# Tuning a minibinder against a group I intron endonuclease

The target was a group I intron endonuclease from Bacillota.

Target sequence: MDRHKELKTLYKQMSFPIGIFQIKNQVNGKTFIGSSKNLNSVFNRHRFQLKMNSHKNKNLQEEWNQYGPEAYSFDILETLKTDDIATENLPDVLASLEEKWLNSLKPYNEHGYNPPPKAKEDSRVS

Starting binder sequence: MTLKEKLYELFEEVLESRKPSLKEAASILYNAIEYIEDYPELYDPNYPPWEEALDEAREIVEAAQ

The predicted pose of the binder on its target:
Amino acid sequence: MDRHKELKTLYKQMSFPIGIFQIKNQVNGKTFIGSSKNLNSVFNRHRFQLKMNSHKNKNLQEEWNQYGPEAYSFDILETLKTDDIATENLPDVLASLEEKWLNSLKPYNEHGYNPPPKAKEDSRVS
Amino acid sequence: MTLKEKLYELFEEVLESRKPSLKEAASILYNAIEYIEDYPELYDPNYPPWEEALDEAREIVEAAQ
């Protein structure tokens, strides 16, 4: 018990690559874009959720079940070099990077699994 | 030996090695351990993604040898 807590503490003190990742259905071309402060663990975490039928993105989960794991690729799109980024600025820099990739790939609706950007104030005019 | 005990044994080996090439294996093992401990009701011996995580981590360790 104490040894297990010690091992987890050692792990949490490690540094990991930070950046933007993609989960892509290679059969239909739909993609899911996200950011992570630990790119080493992000794909394993998503695979666990998908294999356990517990992923929060319902469309991704449904198509994972339909097409199977072999249809999907997991790729790092960009890694941040953090030596020059102040820790307090890191969330904003990462969010801007994610926005860049979202604007480039537009992974919404028939193109992907990301929820579309919401209009301001959820009101419907037309 | 239980699956959780196997995961911790390899996790200890990976962390004590201090090899940067094994950071991915450490993350795989950490995630599996946390899932078992936080969500034991999701454990299903007929659907063992945790055993797959152990095997994946072992393959990474062997490739780094």

Every structure and binding effect described here was inferred by computation, not observed in an experiment.

## 1. N31E, Y35F, W50Y and E51N

With N31E, Y35F, W50Y and E51N, the modelled interaction got stronger than in the starting binder. On the binder's second helix, N31 had hydrogen bonded to target N44. E31 instead packed against target N44 and R45, hydrogen bonded to S41 and formed a salt bridge with R45. F35 gave up the tyrosine's hydrogen bond to target S54 but spread across target F48, Q49, M52 and S54, a partly greasy surface suited to a nonpolar ring.

On the third helix, Y50 kept the tryptophan's contacts with target F48 and M52, while position 51 had no lasting contact either way. The new charge pair and broader packing may both have helped, though no change could be credited alone. This mutant became the parent, the design on which further changes were made.

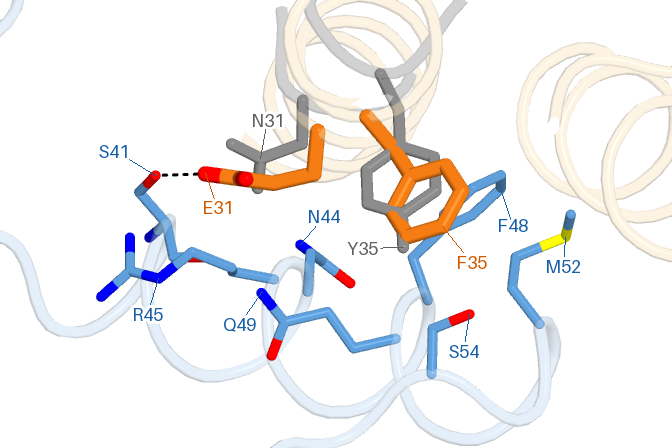
Y35F and N31E near target S41, N44, R45, F48 and M52, with old side chains gray, new ones orange and target residues blue. Throughout, dashed lines are the polar contacts of just the one model drawn; a bond that most other predictions lack is treated as absent in the text.

## 2. E12R, Y30W, I33V and F35W

The mutant carrying E12R, Y30W, I33V and F35W was far less likely to bind, by the model. It could not be placed reliably on the target, so only the parent's contacts offered clues. E12, on the first helix, had formed a salt bridge with target R3, which an arginine would tend to repel. Y30 had rested on target K8, Y11 and K12, and tryptophans there and at binder position 35 may have been too bulky. I33 had only grazed target K8. The parent was kept.

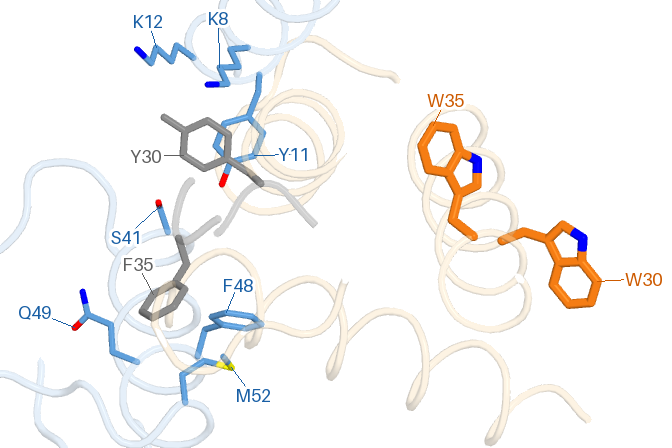
Y30W and F35W, overlaid on the parent's pose, with target K8, Y11, K12, F48 and M52.

## 3. E12V, K23R, I28S and F35D

Together, E12V, K23R, I28S and F35D made the modelled interaction much weaker. No dependable complex emerged, and the changes were dropped. Valine could not keep the salt bridge to target R3, and aspartate offered a small, charged group where F35 had covered target F48 and M52. Binder K23 had lain against target M14 and F16 and hydrogen bonded to the backbone of S15, so even a similar residue might have disturbed that fit. Binder I28 had hardly reached target N44.

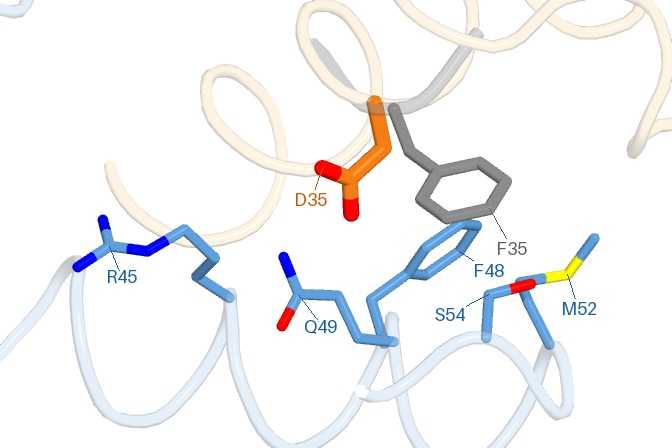
F35D, overlaid on the parent's pose, with target R45, F48, Q49, M52 and S54.

## 4. Y30L

The single change Y30L was predicted to bind more weakly. Leucine still met target K8 and Y11 but lost K12, suggesting that the tyrosine ring was better at spanning this patch. Elsewhere, binder E31 lost its hydrogen bond to target S41, E34 its salt bridge with K8, and F35 its contact with Q49. Gains, including a hydrogen bond from binder Y8 to target K8, apparently did not compensate. Y30 stayed.

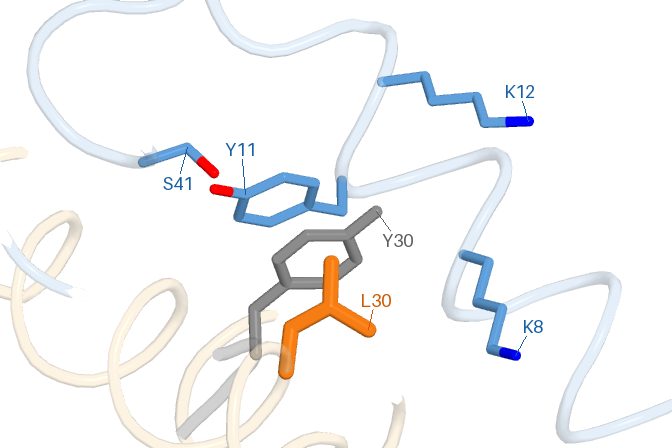
Y30L with target K8, Y11, K12 and S41.

## 5. A32L

After A32L, the binder was much less likely to bind, by the model, and its position on the target became uncertain. A32, on the second helix, had sat directly against target F48. Leucine is chemically compatible with an aromatic ring, so size was the likelier problem: a space that fitted a methyl group may have had no room for a branched chain. Alanine was retained.

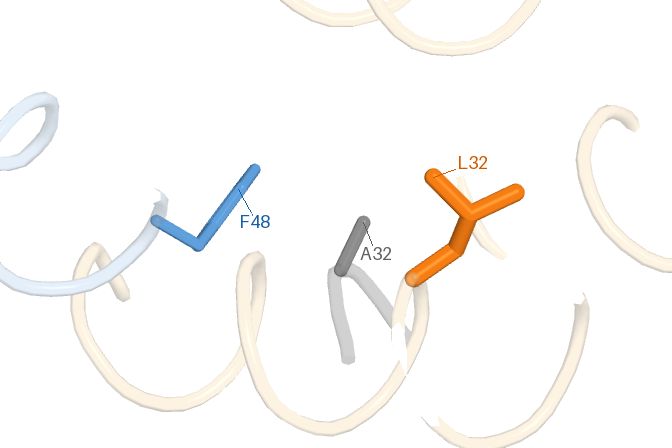
A32L, overlaid on the parent's pose, beside target F48.

## 6. Y8R, E24D, E31Y and F35V

Combining Y8R, E24D, E31Y and F35V greatly weakened the modelled interaction. Without a trustworthy arrangement, the new contacts could not be read. In the parent, Y8 had leaned on target H4, and E24 had hydrogen bonded to target N44, a reach the shorter aspartate might not match. Tyrosine at binder position 31 removed the charge that paired with target R45, and valine at 35 offered less surface for target F48 and M52. None was carried forward.

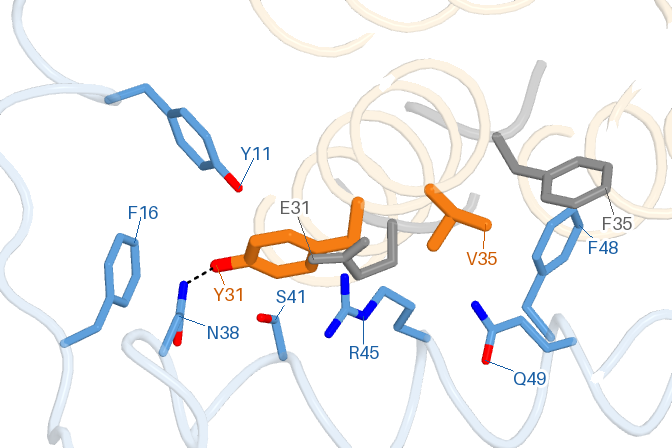
E31Y and F35V with target S41, R45, F48 and Q49.

## 7. Y8G and Y50K

The mutant with Y8G and Y50K was predicted to bind far more weakly, and it settled into no convincing complex. Glycine removed the ring that had met target H4 and may also have loosened the first helix. Lysine replaced the ring lying on target F48 and M52 with a flexible, charged chain. Either could have been responsible, and the parent kept both tyrosines.

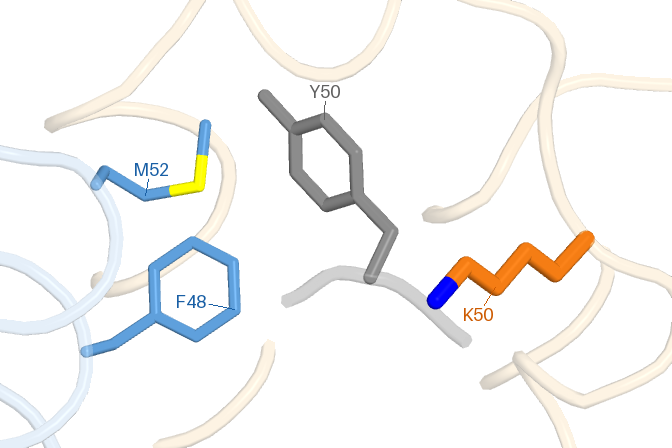
Y50K, overlaid on the parent's pose, with target F48 and M52.

## 8. E24N

E24N made the binder more likely to bind, by the model. Both side chains hydrogen bonded to target N44 from the second helix, so the contacts did not explain the gain. A shorter, neutral amide may simply have made that bond at less cost in flexibility or shed water. The mutant became the new parent.

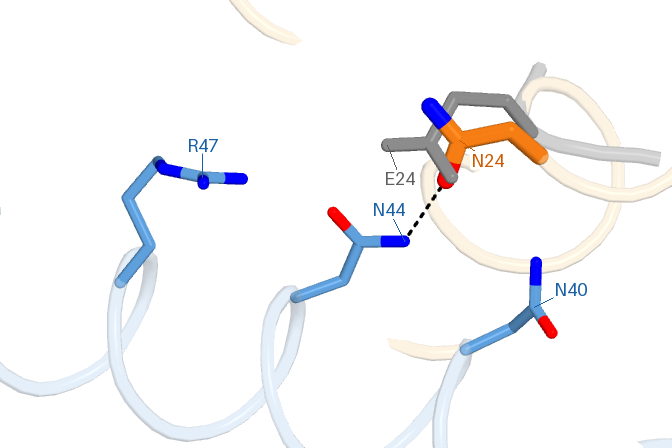
E24N with target N40, N44 and R47.

## 9. S17A and E31Q

With S17A and E31Q, the modelled interaction got weaker. Binder position 17 had no persistent contact before or after. Q31 kept the hydrogen bond to target S41 and still lay against N44 and R45, but it lost its packing on S41 and, being neutral, the salt bridge with R45. New contacts from binder F11 to target K8 and binder S27 to target N44 did not make up the difference. The missing charge was the likeliest cause, although S17A was not tested separately. The parent stood.

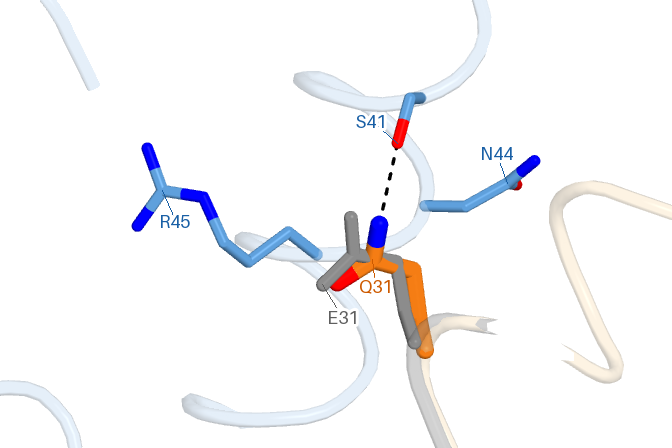
E31Q with target S41, N44 and R45.

## 10. I28V, E37D, Y47M and E52Y

The changes I28V, E37D, Y47M and E52Y left the binder less likely to bind, by the model. Much was preserved: V28 still just brushed target N44, D37 still paired with target K8, and M47, in the binder's loop, still touched target M52. However, E52Y removed the third helix's salt bridge to target K51 and put no lasting contact in its place. Binder E31 also stopped packing against target S41. The lost charge pair was a plausible cause, and the mutant was set aside.

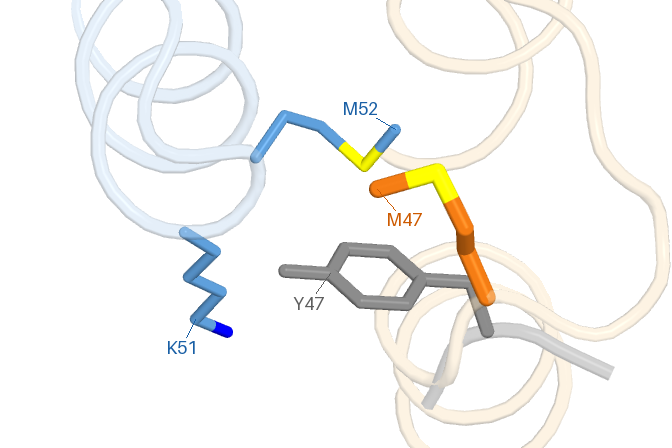
Y47M with target K51 and M52.

## 11. N24Y

The binder with N24Y was predicted to bind more weakly. The hydrogen bond to target N44 disappeared, and the ring only skimmed target N40, N44 and R47. This polar spot seemed to reward a well-placed hydrogen bond more than extra bulk, so N24 remained.

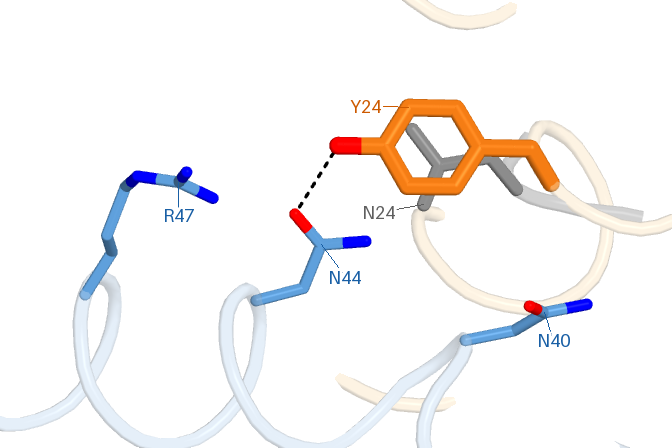
N24Y with target N40, N44 and R47.

## 12. Y50H

Y50H weakened the modelled interaction. Histidine still touched target F48 and M52, but binder S27 no longer packed against target Y11, and binder F35 lost target Q49. The smaller, more polar ring may have supported the hydrophobic patch less well and let the binder shift. Tyrosine was kept.

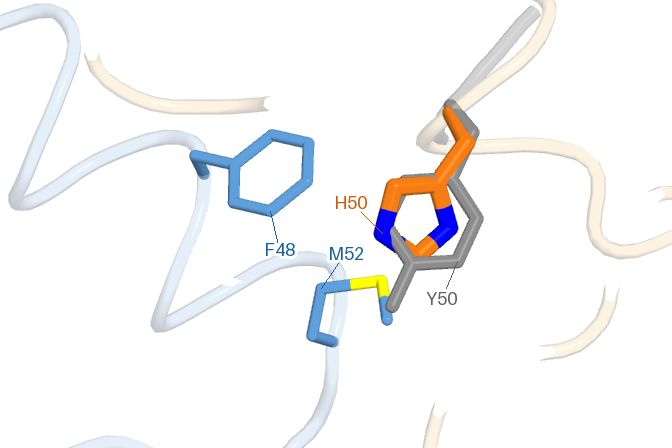
Y50H with target F48 and M52.

## 13. L15V and S27R

Pairing L15V with S27R made the binder far less likely to bind, by the model, and left its placement unresolved. L15 had reached from the first helix to target L7 and Y11, and valine is both shorter and less suited to helices. Binder S27 had hydrogen bonded to target Y11 while tucked against Y11 and N40, where a long arginine might not fit. Both changes were discarded.

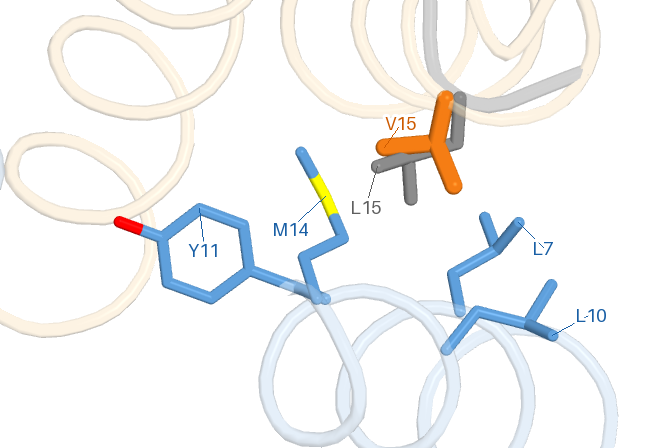
L15V, overlaid on the parent's pose, with target L7, L10, Y11 and M14.

## 14. E16W and E31R

The modelled interaction got much weaker with E16W and E31R. W16 traded a salt bridge with target R3 for contact with target L10. R31 hydrogen bonded to both the side chain and backbone of target S41, but brought a positive charge close to R45, where glutamate had been attracted.

Binder S27 also switched its hydrogen bond from target Y11 to N44, binder E34 lost its salt bridge with target K8, and binder F35 lost target Q49. The new packing and hydrogen bonds were probably poor compensation for the disrupted charge pairs. The parent was unchanged.

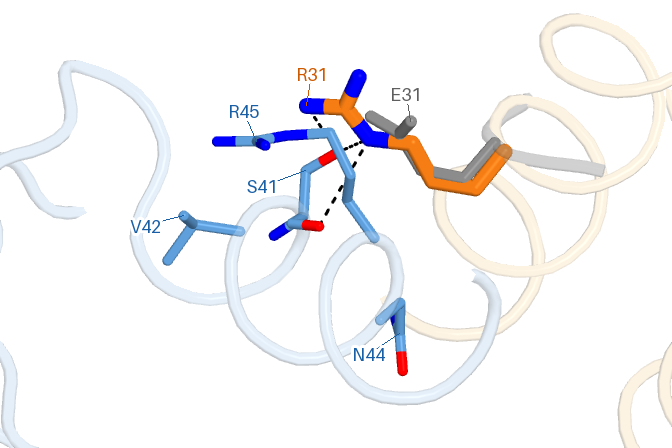
E31R with target S41, V42, N44 and R45.

## 15. L15E, I33E, F35M and E52Q

The mutant bearing L15E, I33E, F35M and E52Q was predicted to bind much more weakly, with no reliable structure for the complex. L15E put a charge where leucine had met target L7 and Y11, and I33E added another where the binder had scarcely met target K8. F35M removed the flat ring from target F48 and M52, while E52Q neutralized the partner of target K51. Their effects could not be separated, and none was adopted.

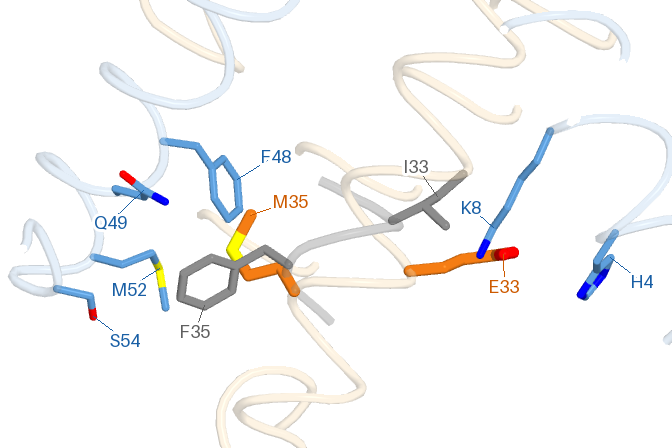
F35M and I33E, overlaid on the parent's pose, with target H4, K8, F48, Q49 and M52.

## 16. D38A and Y47E

With D38A and Y47E, the binder was predicted to bind more tightly. Binder position 38 had no sustained contact in either form, and E47 touched target M52 as the tyrosine had, so the contacts gave no clear reason. Alanine may have steadied the end of the second helix, or glutamate may have suited the positive charge of nearby target K51, although no salt bridge appeared. This mutant became the parent.

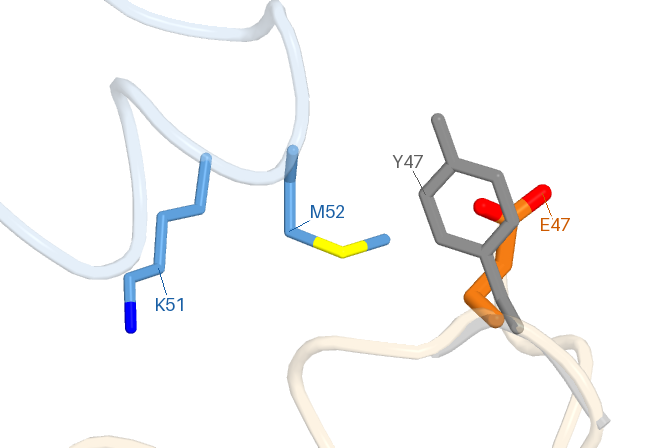
Y47E with target K51 and M52.

## 17. L15P, A26M, S27Y and Y50F

Introducing L15P, A26M, S27Y and Y50F made the binder much less likely to bind, by the model, and no credible complex was found. Proline probably disrupted the first helix where it faced target L7 and Y11. Binder A26 and S27 had both sat close against target Y11, so larger replacements risked crowding it. Y50F removed only a hydroxyl from the ring on target F48 and M52, but its own effect was unknown. The parent was retained.

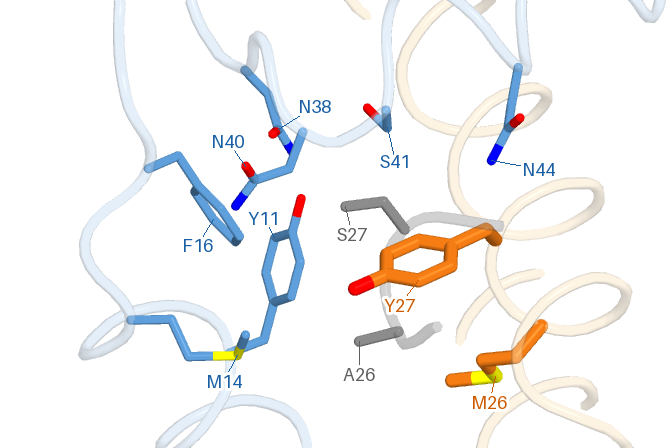
S27Y and A26M with target Y11, M14, F16, N40 and N44.

## The best design overall

The best design was mutant 16, carrying E24N, N31E, Y35F, D38A, Y47E, W50Y and E51N. It was predicted to bind far more tightly than the starting binder, and its interface was modelled with confidence.

Final binder sequence: MTLKEKLYELFEEVLESRKPSLKNAASILYEAIEFIEAYPELYDPNEPPYNEALDEAREIVEAAQ

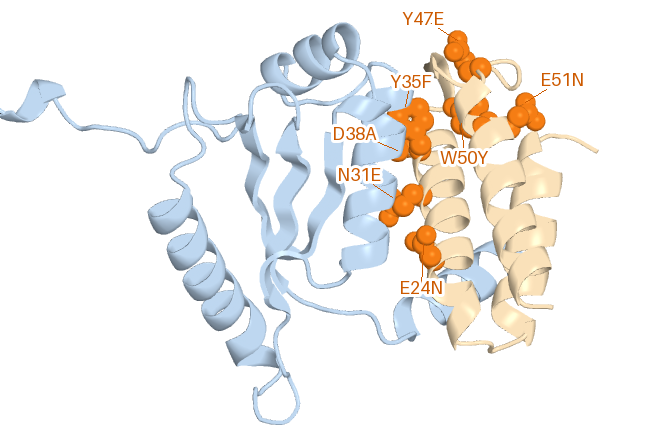
The final complex, with the target pale blue, the binder pale orange and side chains that differ from the start as orange spheres.

## What this target wants from a binder

The predictions favored close packing on two hydrophobic patches. Around target L7 and Y11, the binder used nonpolar F11 and L15, small A26, hydrogen-bonding S27 and aromatic Y30. Around target F48 and M52, it used F35, P49 and Y50, with a small A32 against F48. Single changes supported tyrosine over leucine at binder position 30, alanine over leucine at 32, and tyrosine over histidine at 50.

At the polar sites, the predictions favored asparagine at binder position 24, facing target N44, and acidic residues opposite the target's basic ones. Binder E31 paired with target R45, E12 and E16 with R3, E34 and E37 with K8, and E52 with K51, though the evidence for these pairs was less direct because none was changed alone.

The predictions argued against bulk at binder positions 24 and 32 and, more tentatively, at 26 and 27. Mutants that put charges on the hydrophobic patches, broke a helix with proline, or removed or reversed the acidic partners of target R3, R45 and K51 also fared worse in the model.